The target was an XRE family transcriptional regulator from Eubacteriales, possibly just one domain of it. Its binding site was a mostly helical surface, a hydrophobic patch with polar and charged edges, and the binder was a 113-residue nanobody.

Target sequence: MKKAKSTGELTNAIIQTTDIKGYISDNDKEFIHKPFHTILMDIIVEKDLDNKDVIEKSSLNRVYFYHLLSGKRKPSRNKVIQLAFGLGLDLDETQQLLKISRMKELYSKLKRDAIIIYAISNKMSLVEAEILLEEEDAEIICT

Starting nanobody: EVQLVESGGGVVQPGGSLRLSCVASRIFDDDNLMAWYRQTPGNQRDWLATIDDDGTTSYADSVKGRFTVSRDNAKNTVYLQMNSLRPEDTALYYCRDFMDDYWGQGTLVTVSS

In silico complex, binder last:
């Protein structure tokens, strides 16, 4: 796997450049080019996952999951969180998926997000996470 | 239960073309996502192309512009047209029903002079 520059390195280079067009041309490979559905397929294949299991564990509708894979639909933030559970992602992978999807990362100073971080880090199921969210009067994920 | 049967593999010289077929044992319905993969010995299966029920396609960068996936739902068949073949395209080619997780048994493509 080719080593990628950190976002901090990229941000510093952007801040310091006097030639934004040159920076963009020179750093084309660092930009996100893949659509979400391709990223989703890559994860499923890379982790050798069964789509039936992903659907069950994410509590997604089968037709909706099909639309995500075919590129007909883009997910909301909650749907990306459901996918994190369905795909068995750890916290780093979940945060990366949220970031690539242009969604706000889970933030530990927000109670709802803290509970979700805890659930993912402790390998809890989506159902278990939903119960914990309800117990703490936080908005549930599956709406 | 779905059975998928690939055919059309064979031996071809570099620069040549082959068309693979994948016949399904039952009618393709809505939400059908068909995919082509290939595998070389000792390696994982590599995704090549996908076609949905509307005919929308996507391709891996390694084959984009050379391979074309198509479907004929009346025949329950998906095709992979492979042009400008290279020795590194030598592999066992599989068809997959991505949504229902069925694989075919594969058809061998050998590209050699």

All structures and binding effects here were predicted, not measured. Numbering runs sequentially along each chain rather than by an antibody scheme.

At the outset, F98 and M99 of the nanobody's CDR3 lay against the helices, D100 paired with target R62, and the CDR2 aspartates D52, D53 and D54 gathered around target K72. Each mutant was made from, and compared with, the best design so far, the parent sequence.

## Mutant 1: L33->I + F98->A

L33 in CDR1 touched target Y66, L69 and S70, while F98 covered target M41, I44, V45 and L69 and made a backbone hydrogen bond with N51. The double swap was predicted to leave the nanobody far less able to bind. No reliable pose emerged. Losing the ring probably emptied the hydrophobic patch, although the isoleucine may share the blame.

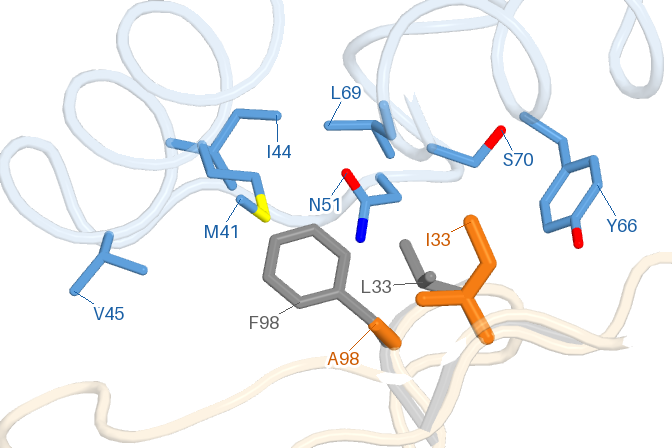
L33->I + F98->A laid onto the parent's pose near target M41, Y66 and L69, with old side chains gray, new ones orange and target residues blue. The close-ups each come from a single predicted structure, whose polar contacts are dashed; the discussion ignores those that don't recur across predictions.

## Mutant 2: S58->N

S58 in CDR2 only grazed target H37. Predicted affinity rose sharply, and this mutant became the parent sequence. The asparagine rested against H37 and hydrogen-bonded to the backbone of target S70, apparently spanning a gap too wide for serine.

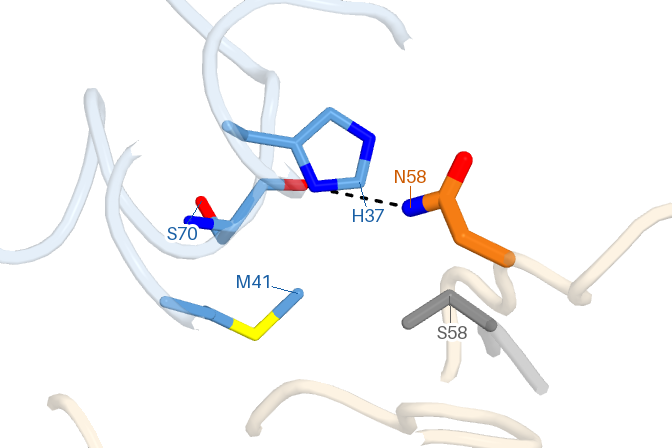
S58->N beside target H37, M41 and S70.

## Mutant 3: F98->W

F98 occupied the patch formed by target M41, I44, V45 and L69. Tryptophan here was a large setback for modelled binding. The complex could not be placed with confidence, so crowding by the bigger ring is only a guess.

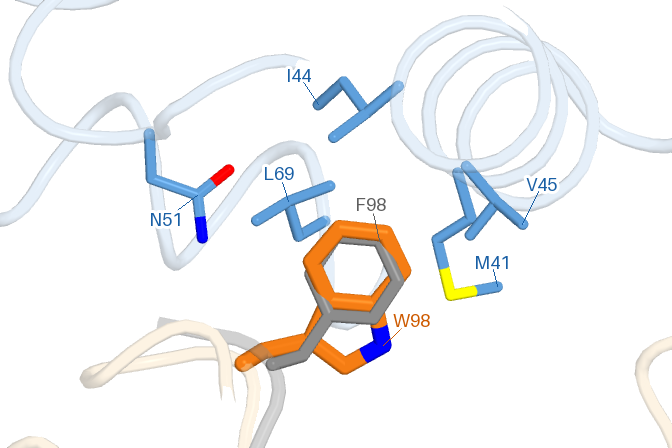
F98->W with target M41, I44, V45 and L69.

## Mutant 4: T50->D

T50 in CDR2 leaned on target M41. With aspartate, the nanobody was expected to bind far less well. No dependable pose was found, but a carboxylate is plausibly a poor neighbor for a greasy methionine.

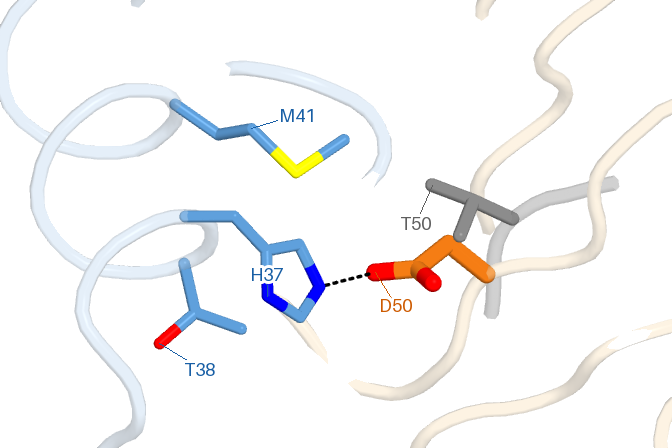
T50->D near target H37, T38 and M41.

## Mutant 5: N32->S + R96->K

N32 in CDR1 brushed target Y66, and R96 in CDR3 skimmed target I44, V45 and N51. Computed affinity fell steeply, leaving no convincing pose. Such light contacts do not explain the loss, and neither swap was tested alone.

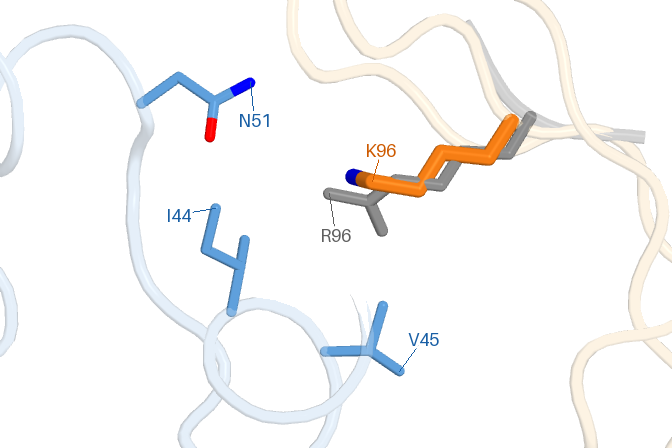
R96->K alongside target I44, V45 and N51.

## Mutant 6: D101->Q

D101 in CDR3 hydrogen-bonded to target N51 but sat close to another negative charge, target D50. The swap improved predicted binding and was carried forward. Glutamine kept the N51 bonds and added one to the backbone of target L49, so it probably helped both by removing repulsion and by reaching farther. Nanobody M99 gained a backbone bond with N51 while losing target F65, and framework Y37 slipped off target V45.

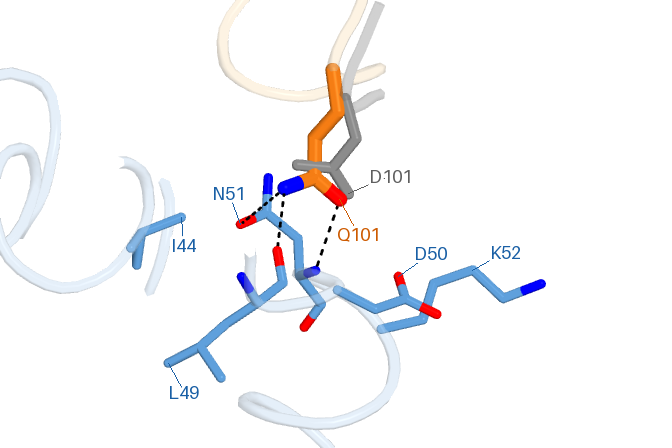
D101->Q with target L49, D50 and N51.

## Mutant 7: D31->A + F98->R

D31 in CDR1 lay against target Y66, and F98 filled the hydrophobic patch. The pair was predicted to leave the nanobody much less able to bind. No pose was trustworthy. A charge forced among nonpolar side chains is the likelier culprit, though the swaps were not separated.

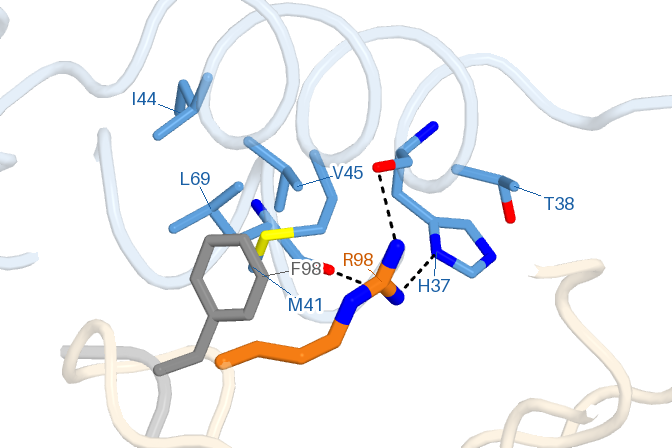
F98->R with target M41, I44, V45 and L69.

## Mutant 8: F98->W

In the parent sequence now carrying Q101, F98 still contacted target M41, I44, V45 and L69. Predicted affinity went down. Tryptophan held those contacts and the backbone bond with target N51, but nanobody D53 lost its packing and hydrogen bonds with target Y66. The extra bulk may have shifted the nanobody at CDR2's expense.

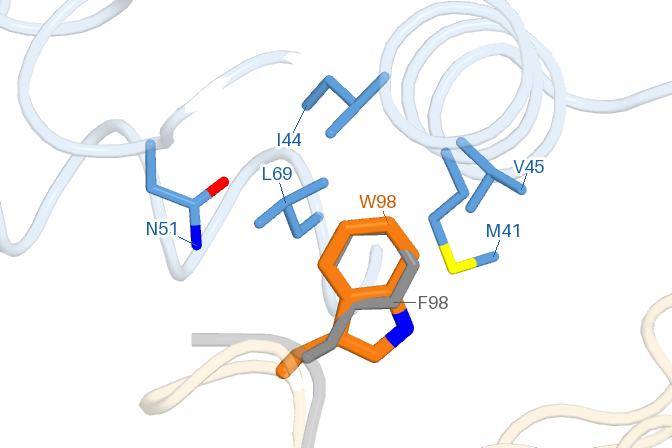
F98->W among target M41, I44, V45, N51 and L69.

## Mutant 9: T50->D + F98->W

T50 and F98 both touched target M41, with F98 also covering the rest of the patch. Together the swaps were a setback for computed binding. The aspartate hydrogen-bonded to target H37 and the tryptophan retained the patch, but nanobody D31 and L33 left target Y66, and framework W47 left M41. One new bond apparently could not repay that lost packing.

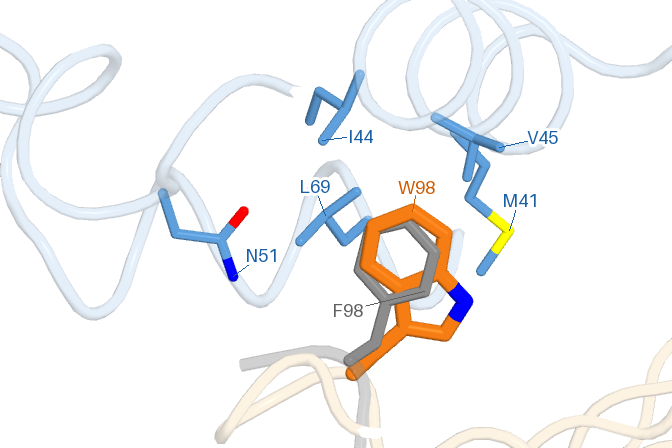
F98->W in the double mutant, near target M41, I44, V45 and L69.

## Mutant 10: N58->F + R96->M

N58 rested on target H37, while R96 scarcely reached target V45. This mutant was expected to bind better, and it became the parent sequence. F58 lay against H37, M96 made no lasting target contact, and nanobody N32 gained a backbone hydrogen bond with target Y66. An aromatic ring may suit the histidine, or methionine may have helped indirectly; the credit cannot be divided.

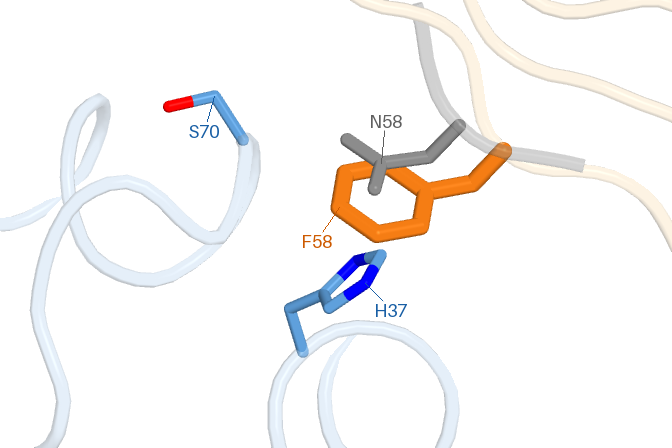
N58->F beside target H37 and S70.

## Mutant 11: D31->N

D31 sat against target Y66. Predicted affinity stayed about the same, and the parent sequence was kept. Asparagine preserved the contact, suggesting that the charge mattered little. Nanobody W103 picked up target V45, while N32 lost its bond with Y66.

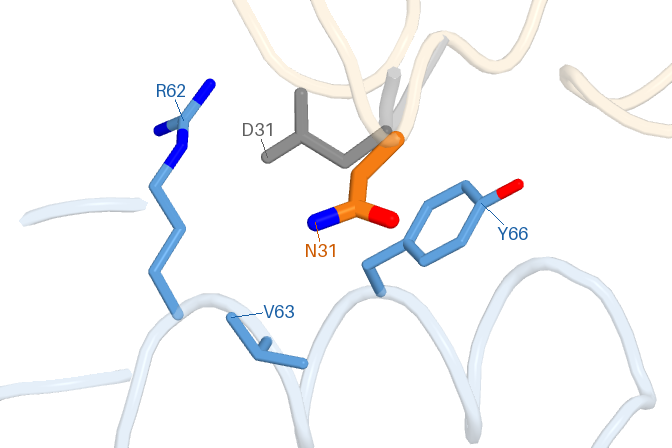
D31->N near target R62, V63 and Y66.

## Mutant 12: D52->E

D52 formed a salt bridge with target K72. Lengthening it was a major setback for modelled binding. Glutamate kept the bridge and added a hydrogen bond to target S70, but neighboring D53 lost its own K72 bridge, along with its packing and backbone bond with target Y66. The extra methylene seems to have disrupted a closely spaced acidic cluster.

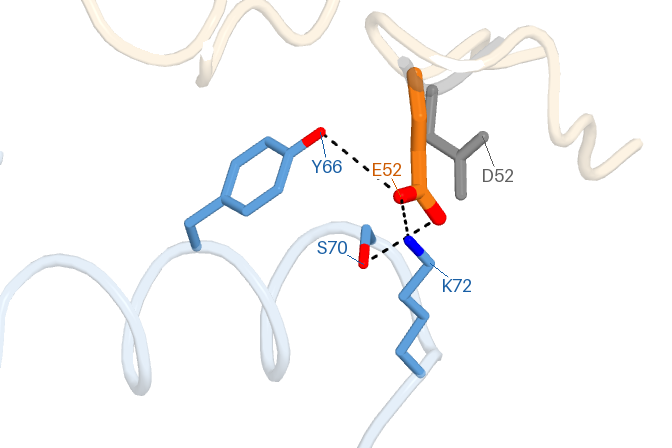
D52->E with target Y66, S70 and K72.

## Mutant 13: D31->L

D31's partner was again target Y66. Leucine was predicted to leave the nanobody about as able to bind, and was not adopted. It touched target R62 as well as Y66, without evident benefit, so this position appeared tolerant.

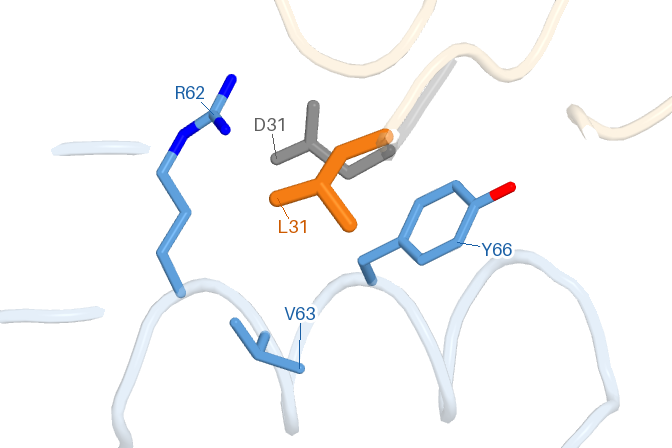
D31->L beside target R62, V63 and Y66.

## Mutant 14: Q101->Y

Q101 hydrogen-bonded to the backbone of target L49 and N51 and lay against target D50. Computed affinity dropped. Tyrosine instead touched target I44 and bonded to D48, and nanobody N32 lost its bond with target Y66. Although nanobody Y37 and W103 gained target V45, the forfeited backbone bonds probably mattered more.

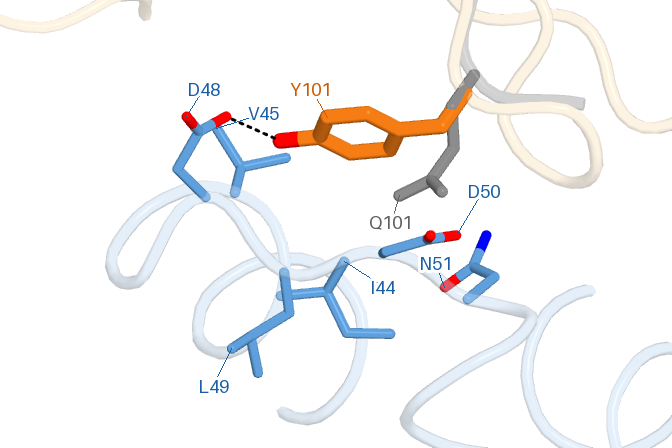
Q101->Y with target I44, D48, L49 and N51.

## Mutant 15: Q101->S

Q101 bridged the backbone of target L49 and N51. Serine was a setback for predicted binding. It still bonded to N51 but was presumably too short for L49. Nanobody M99 and N32 also lost their backbone bonds, while Y37 and W103 again met target V45.

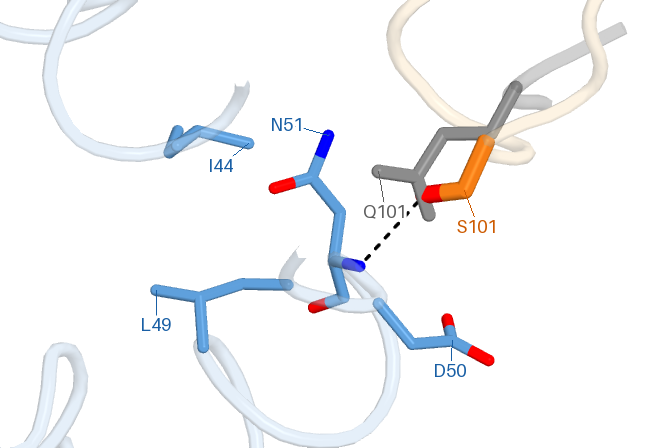
Q101->S near target L49, D50 and N51.

## Mutant 16: A35->Q

A35 in CDR1 made only glancing contact with target M41. The mutant was expected to bind less well. Glutamine engaged M41 no better, and nanobody W47 and T50 lost that methionine even as L33 gained it. The larger side chain probably crowded its neighbors out of position.

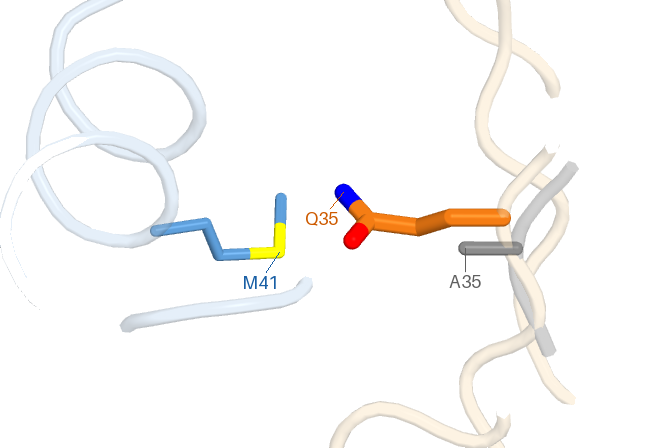
A35->Q beside target M41.

## Mutant 17: M99->P

M99 lay across target R62, F65 and Y66 and made a backbone hydrogen bond with N51. Predicted affinity plunged, and no credible pose remained. Proline lacks both methionine's reach and a backbone NH, and it may also have distorted CDR3.

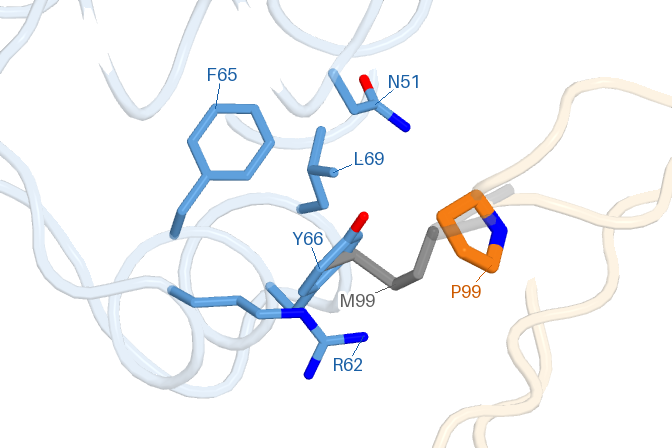
M99->P with target N51, R62, F65 and Y66.

## The final design and the target's preferences

The best design was mutant 10, which differed from the start by S58->F + R96->M + D101->Q. It had a confidently modelled interface and was predicted to bind far better than the starting nanobody.

Final sequence: EVQLVESGGGVVQPGGSLRLSCVASRIFDDDNLMAWYRQTPGNQRDWLATIDDDGTTFYADSVKGRFTVSRDNAKNTVYLQMNSLRPEDTALYYCMDFMDQYWGQGTLVTVSS

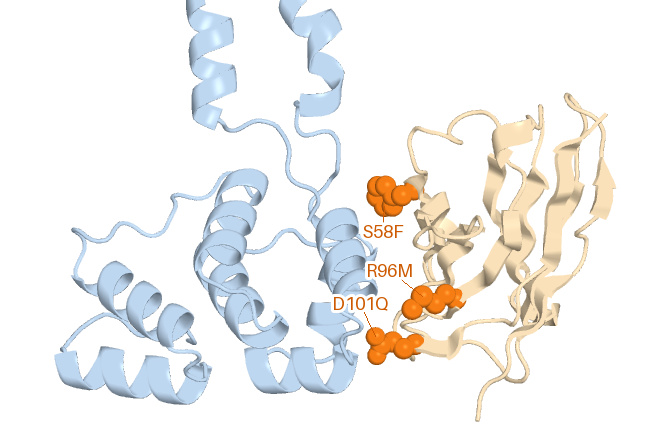
The final complex, with the target pale blue, the nanobody pale orange and side chains changed from the start as orange spheres.

The predictions favored a hydrophobic center: phenylalanine at nanobody position 98 on target M41, I44, V45 and L69, with methionine at 99 across target R62, F65 and Y66. Nanobody L33 supported these against target Y66 and L69, and W47 and T50 against target M41.

Around that center, they favored a neutral glutamine at 101, long enough to bond to the target backbone at L49 and N51, and a side chain larger than serine at 58 to meet target H37. The short aspartates at 52 to 54 remained paired with target K72, and D100 with target R62, although only position 52 among these was varied. Position 31 accepted either an amide or a leucine.

The predictions argued against tryptophan at 98, proline at 99, aspartate at 50, glutamate at 52, glutamine at 35, and tyrosine or serine at 101. Alanine and arginine at 98 also looked unfavorable, though each was seen only alongside a second swap, as did the pair N32->S + R96->K. A new contact was seldom worth disturbing those already made with target M41, Y66 and K72.